The target is a bacterial corrinoid adenosyltransferase.

Target sequence: MLASFRKRADVEGFGYQTLINQVLRANVDGNGGIIMKGYVQVYTGNGKGKTTAAFGLALRSAGAGLKVFIAQFVKGMKYSELESIGWLSDKITLHQYGRNCFIRRNPTEEDVALARDGLDRTRRAILSGDWDVVILDEANIAVYFELFPVEELLTLIEEKPQHVELIITGRYADKRLIERADLVTEMREVKHYYANGVKARAGIEK

Starting minibinder: RSSGERLTPEEVAALLAVARDFARRAMASSRPTAEEVAAQFRRDQAALEGLSDDDFNAYMRQLVAGLDDEDQIILQLLIRRR

Structure prediction before any mutation:
């Protein structure tokens, strides 16, 4: 068995430990030896809560022993959830693919390059066998601002292993992505306390 | 603009007050959109060239005080396009 895994990993062009992890996960799923199917979720809409819901799923998944990969597109600044994600680093990995400061003048080529890097890293994560849940946070915004075309997301969906759960978040989700997803949740702002003078608070709004 | 065209402390304080006043007025009526914040940024843009990096970041923190994280990333993309 061990020698067979080494040969398969060499042919498939990824690490031996990655292949073993894929086989072990398939055999320890709680569905009587049946690999659980992963689905495609889209969180969109203008209301607060999309990223929070995705991170809530990451927390639940980690608590169940699942491995979670998070790619945050366009974001490069520190937010409060980065601290708590660090406490779960044995189950959750997070990378930001955006700039980390306010920028006075700037061509958009750097934003495009970072978003492309994020897609490439996310595709490798999806295909690696190391991750059960993959979150593309703010990828809908990246598409809307033309950092990459929606076809990149549709291709990831087509290429994903059966067991991988994909979550794609952000305002302005592309219509083709919505049509392709298995679950779509729209966050709508119904009422907001901003009109009463409440500013963004660390740990609550940011 | 060159690094030698720094604003006076009084001019820096005035810019920061503009950002605070914008955010306060928006809070009193309705939550500002990223587009509205971008419009205020563009009105101030010439003066912003005279700020140090620290003062520029202080200005931006005041200006975006009413925006959540998603609105802030939209704002950054909007101001980078022009």
């Amino acid at each position: 068995m061990l020698a067979s895994f080494r040969k398969r990993a060499d042919v498939e062009g990824f690490g031996y430990q990655t292949l073993i992890n894929q086989v072990l996960r398939a055999n320890v799923d709680g569905n009587g030896g049946i690999i659980m199917k992963g689905y495609v979720q889209v969180y969109t809409g203008n209301g607060k809560g999309k990223t929070t819901a995705a991170f809530g799923l990451a927390l639940r998944s980690a608590g169940a022993g699942l491995k979670v990969f998070i790619a945050q597109f366009v974001k490069g600044m520190k937010y409060s959830e980065l601290e708590s994600i660090g406490w779960l680093s044995d189950k959750i990995t997070l990378h930001q693919y955006g700039r980390n400061c306010f920028i006075r003048r700037n061509p958009t080529e750097e934003d495009v390059a970072l978003a492309r890097d994020g897609l490439d890293r996310t595709r490798r994560a999806i295909l690696s066998g190391d991750w059960d849940v993959v979150i593309l946070d703010e990828a809908n915004i990246a598409v809307y601002f033309e950092l990459f075309p929606v076809e990149e997301l549709l291709t990831l969906i087509e290429e994903k292993p059966q067991h991988v759960e994909l979550i794609i978040t952000g305002r302005y989700a592309d219509k083709r992505l919505i049509e392709r997803a298995d679950l779509v949740t729209e966050m709508r702002e119904v009422k907001h306390y901003y009109a009463n003078g409440v500013k963004a608070r660390a740990g609550i709004e940011k | 603009r060159s690094s030698g065209e720094r604003l006076t402390p009084e001019e820096v304080a005035a810019l920061l007050a503009v950002a605070r006043d914008f955010a306060r007025r928006a809070m009193a009526s309705s939550r500002p959109t990223a587009e509205e914040v971008a419009a205020q940024f563009r009105r101030d843009q010439a003066a912003l060239e005279g700020l140090s990096d620290d003062d520029f970041n202080a200005y931006m923190r005041q200006l975006v005080a009413g925006l959540d994280d998603e609105d802030q990333i939209i704002l950054q993309l909007l101001i980078r396009r022009r």

No binding experiments stand behind what follows; the structures and outcomes are all predictions.

## Variant 1: R81K

Re: R81K on this binder, it was predicted to bind about as well as the starting design, which remained the baseline. The binder's Arg81 had rested against target Phe145, whereas lysine only grazed Phe145 and Thr108. Keeping the charge while giving up some packing made little difference, suggesting that this contact contributed little.

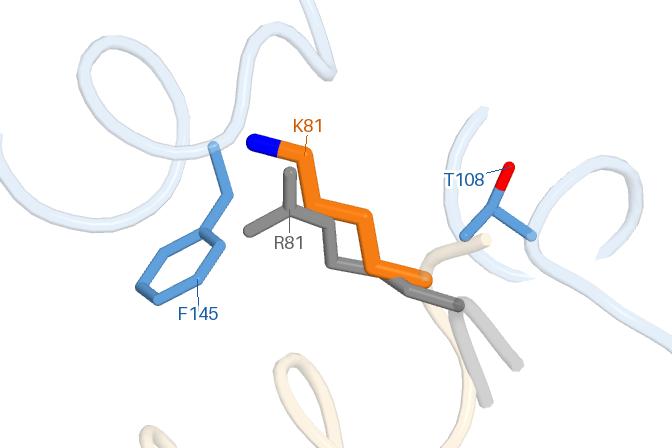
R81K beside target Thr108 and Phe145, with the old side chain in gray, the new one in orange and target residues in blue. Here and below, any dashes link polar atoms that lie close in one sampled model; the description keeps to bonds found in a majority of the models.

## Variant 2: R80D

Relative to the baseline, R80D made the predicted interaction neither stronger nor weaker, and it was not kept. The binder's Arg80 had formed a salt bridge with target Asp111 while sitting near the like-charged Arg99. Aspartate reversed the arrangement, pairing with Arg99 and lying close to Asp111. Each residue had one attraction and one repulsion, which may explain the tie.

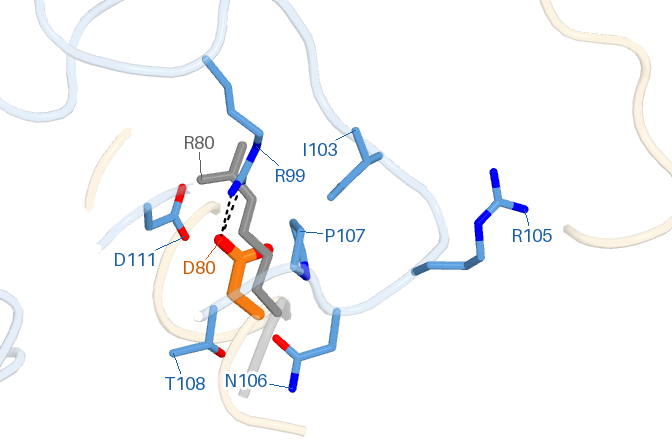
R80D with target Arg99, Asn106, Thr108 and Asp111.

## Variant 3: T33I+D53Y

The predicted affinity conferred by T33I+D53Y far exceeded that of the baseline, and both mutations were carried forward. In binder helix 2, Thr33 had lacked a consistent partner, while isoleucine leaned against target Lys199. In helix 3, Tyr53 traded aspartate's salt bridge with target Arg104 for packing against both Ile103 and Arg104.

Elsewhere, the binder's Ser29 gained a hydrogen bond to target Glu189 and contact with His192, and its Met27 left target Tyr194 and Gly197 for Asn46. Burying more nonpolar surface plausibly helped, but neither mutation was tested alone.

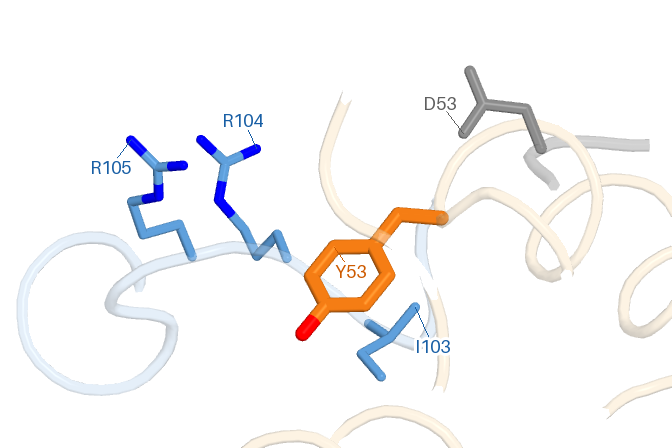
D53Y with target Ile103, Arg104 and Arg105, the old binder superimposed on the new pose.

## Variant 4: A65S

A65S likely left complex formation unaffected in the model, so alanine stayed. This helix 3 position hydrogen-bonded to target Lys206 through its backbone, which serine did just as alanine had.

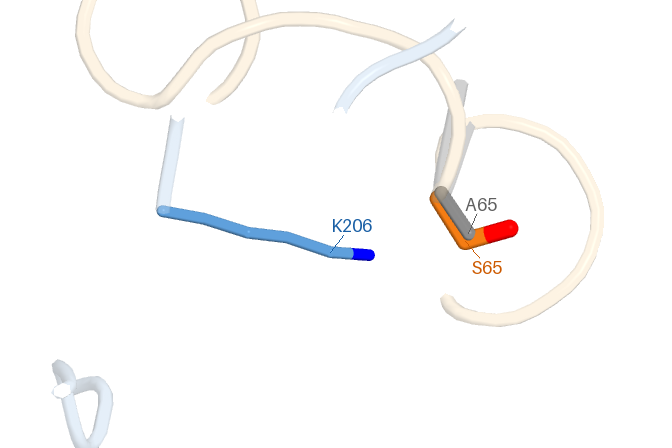
A65S next to target Lys206.

## Variant 5: A28P

With A28P, the binder was expected to hold the target much as the baseline did, and the mutation was dropped. Neither residue made a lasting target contact from this spot at the start of helix 2. Proline is often tolerated in a helix's first turn, where its missing amide hydrogen matters little.

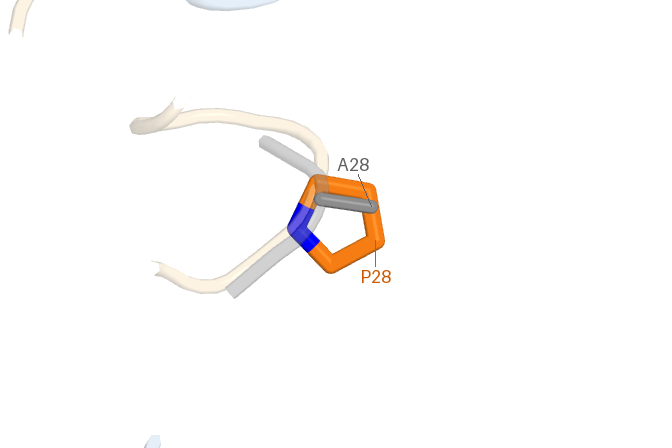
A28P, with no target residue near enough to be drawn.

## Variant 6: M60S+L75N

Relative to the baseline, M60S+L75N made the predicted interaction far weaker, and the pair was discarded. The binder's Met60 in helix 3 and Leu75 in helix 4 had both packed against target Phe102. Serine still reached the ring, but asparagine hardly did. Replacing two greasy side chains with polar ones probably spoiled the ring's hydrophobic surroundings, though the share of each mutation is unknown.

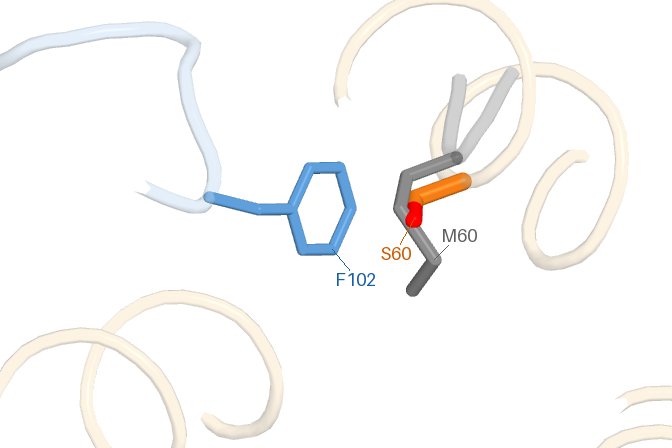
M60S beside target Phe102.

## Variant 7: I73R+L77T

The computed affinity of I73R+L77T fell far short of the baseline's, and neither mutation was kept. On binder helix 4, Ile73 had lain against target Val74, Lys75 and Glu138, and Leu77 against target Val74 and Phe145. The variant could not be placed reliably, so its contacts are unknown. A long charged residue and a small polar one were presumably poor cover for this partly nonpolar patch.

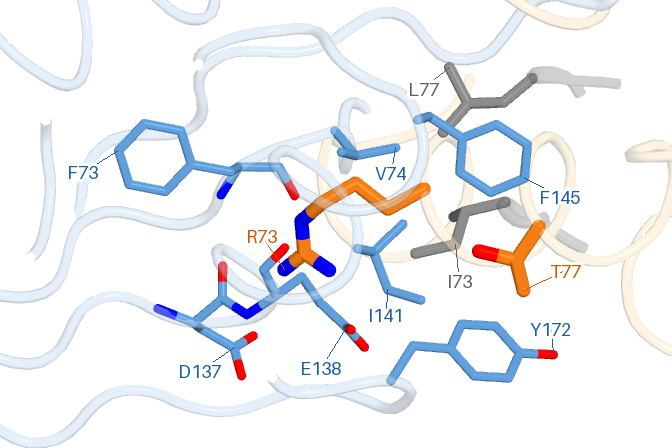
I73R+L77T overlaid on the earlier design's pose, with target Val74, Glu138, Ile141 and Phe145.

## Variant 8: R61V+L77M

R61V+L77M was predicted to leave complex formation essentially unchanged, so the baseline stood. In binder helix 3, Val61 lost arginine's hydrogen bond to the backbone of target Asn100 and only brushed Phe102. The binder's Met77 preserved leucine's contacts with target Val74 and Phe145 and added Asp111 and Leu147. Another flexible hydrophobic residue seemed acceptable there, although opposing effects of the two mutations could have cancelled.

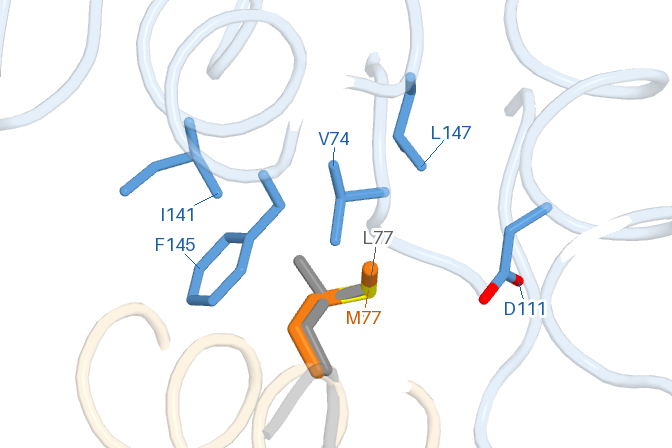
L77M among target Val74, Asp111, Phe145 and Leu147.

## Variant 9: G66K

As for G66K, it was modelled to bind about as tightly as the baseline and was not adopted. Gly66, in the binder loop before helix 4, had shared a backbone hydrogen bond with target Ala200. Lysine lost it and only skimmed target Tyr194. The salt bridge from binder Asp69 to target Lys75 also disappeared, so the contacts do not explain the tie.

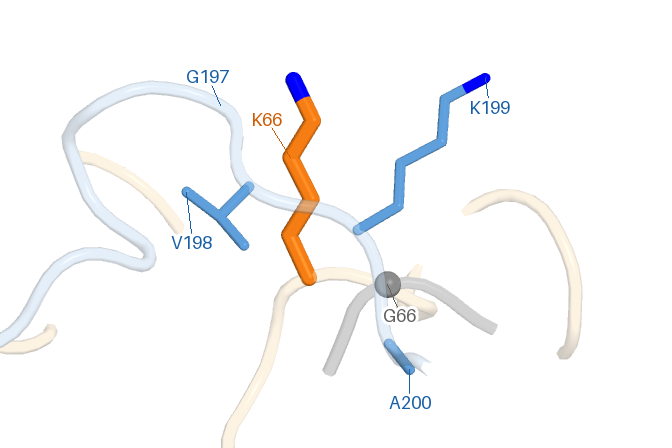
G66K near target Gly197, Val198, Lys199 and Ala200.

## Variant 10: L67Y+R80M

Compared with the baseline, L67Y+R80M greatly weakened the predicted interaction and was rejected. Binder loop position 67 made only glancing contact as either leucine or tyrosine. In this baseline, the binder's Arg80 had a salt bridge to target Asp111 and a hydrogen bond to the Cys101 backbone. Methionine made neither, lying against target Arg99 and Pro107 instead.

Losing those polar bonds may have hurt. However, aspartate had been tolerated at position 80 in the starting design, with a salt bridge of its own, and the tyrosine could also have been responsible.

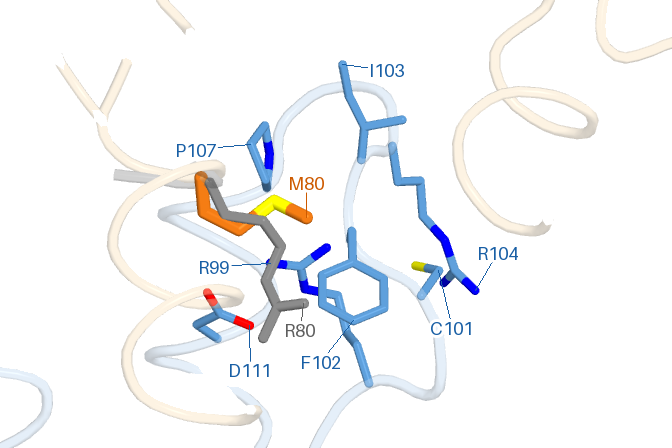
R80M with target Arg99, Cys101, Pro107 and Asp111.

## Variant 11: M27P

The predicted affinity conferred by M27P exceeded that of the baseline, and it joined T33I+D53Y in the new baseline. In the binder loop before helix 2, proline kept methionine's contact with target Asn46 and added Arg171. Farther along the binder, Asp68 gained contact with target Glu205, while Asp69 formed a backbone hydrogen bond with that residue and touched target Lys206. Proline's ring may have helped both by packing and by stiffening the loop.

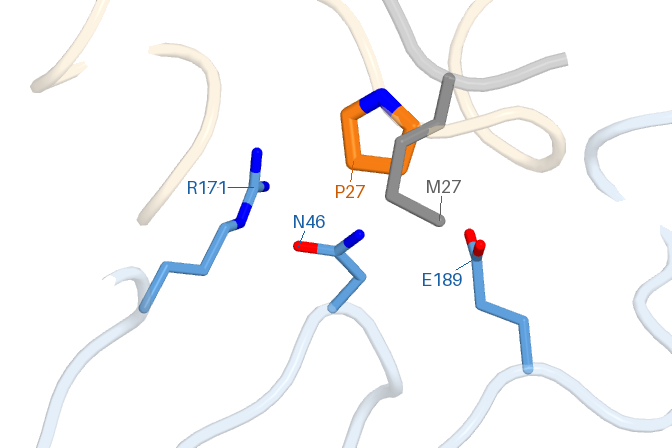
M27P with target Asn46, Arg171 and Glu189.

## Variant 12: S30D+L77S

S30D+L77S likely disfavored complex formation, according to the prediction, and was set aside. In binder helix 2, Asp30 turned serine's marginal contact with target Lys48 into a salt bridge. The binder's Ser77 still met target Phe145 but no longer reached Val74. Lost hydrophobic cover may have outweighed the new charge pair, though the two effects were not separated.

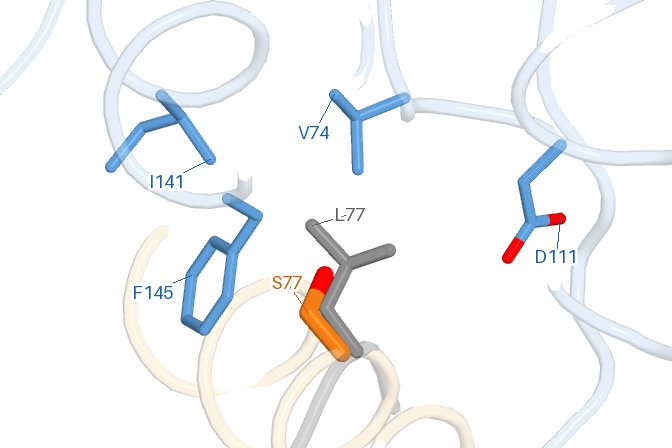
L77S with target Val74, Asp111, Ile141 and Phe145.

## Variant 13: Q76W+R80I

With Q76W+R80I, the binder was predicted to hold the target more loosely, so the baseline stayed. In helix 4, Gln76 had touched target Cys101 and Phe102. Tryptophan added target Met77, Arg99 and Asn100, plus a hydrogen bond to the Cys101 backbone. The binder's Ile80 lay against target Arg99 and Asp111 but lost arginine's salt bridge and hydrogen bond. This again hinted that position 80 benefits from a charged group, although the bulky tryptophan may have carried its own cost.

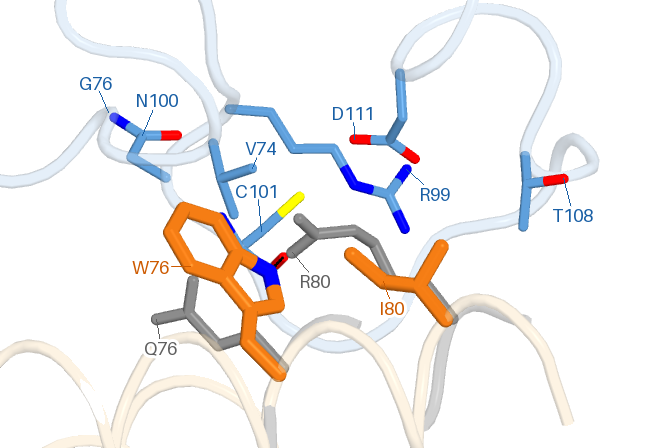
Q76W+R80I with target Arg99, Asn100, Cys101 and Asp111.

## Variant 14: I73K

Relative to the baseline, I73K made the computed interaction far weaker, and isoleucine was retained. No dependable bound arrangement emerged to compare with isoleucine's packing on target Val74, Lys75 and Glu138. This time a positive residue at binder position 73 was enough by itself to cause the drop. The cost of burying a charge near target Val74 and Lys75 probably exceeded any attraction to Glu138.

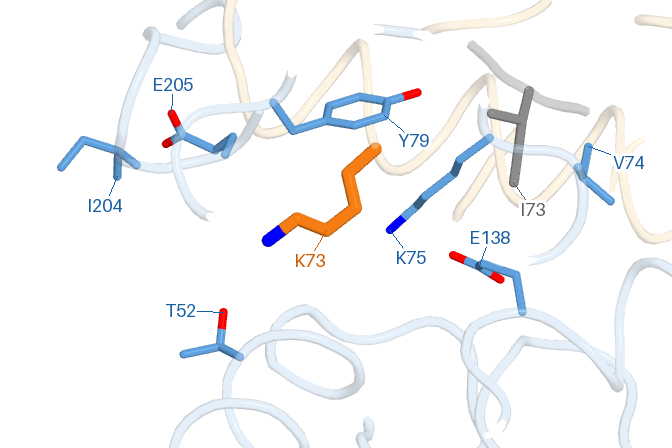
I73K overlaid on the earlier design's pose, with target Val74, Lys75, Tyr79 and Glu138.

## Variant 15: I74Y

The expected affinity with I74Y trailed that of the baseline, and the mutation was not kept. Ile74 in binder helix 4 had nestled against target Ile141, Phe145 and Arg171. Tyrosine kept Phe145 but exchanged the other two for Tyr144 and Tyr172. The larger ring apparently fitted the original site poorly, and its new aromatic neighbors did not compensate.

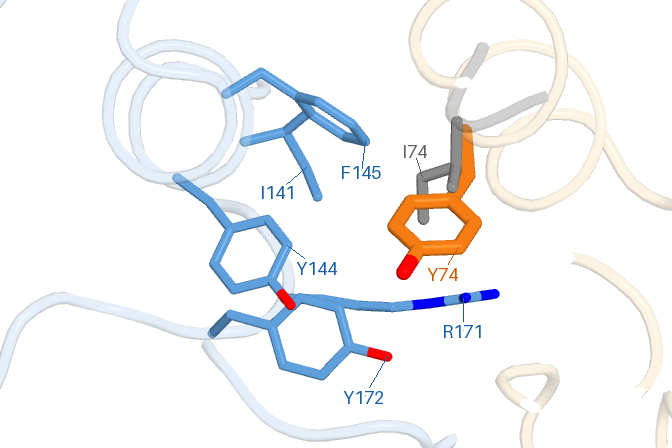
I74Y among target Ile141, Tyr144, Phe145, Arg171 and Tyr172.

## The resulting design

The best design overall carried M27P+T33I+D53Y and was predicted to bind far better than the start, with a confidently modelled interface.

Final sequence: RSSGERLTPEEVAALLAVARDFARRAPASSRPIAEEVAAQFRRDQAALEGLSYDDFNAYMRQLVAGLDDEDQIILQLLIRRR

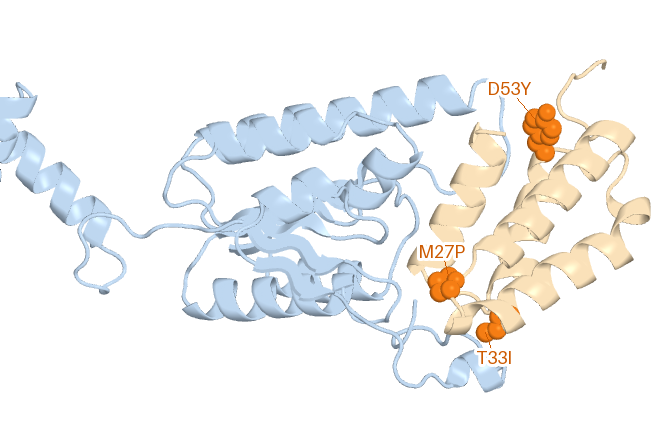
The whole final complex, with the target in pale blue, the binder in pale orange and side chains that differ from the start as orange spheres.

The predictions favor a hydrophobic center on binder helix 4: aliphatic residues at 73, 74 and 77 covering target Val74, Ile141 and Phe145, with methionine a possible alternative at 77. They also favor nonpolar side chains around target Phe102, such as the binder's Met60 and Leu75.

Charged residues bordered this center. Binder Asp69 paired with target Lys75, and binder Asp68, Glu70 and Asp71 with target Arg171, though none of these acids was mutated. Position 80 seemed to suit a charged residue able to pair with target Asp111 or Arg99. Away from helix 4, the predicted gains came from proline at 27 and from isoleucine at 33 together with tyrosine at 53, while the changes tried at 28, 65, 66 and 81 mattered little.

The predictions argue most directly against a positive charge at binder position 73 and a bulky tyrosine at 74. With less certainty, because the mutations came in pairs, they also argue against small polar residues at 60, 75 and 77, and against nonpolar replacements at 80 combined with large aromatics at 67 or 76.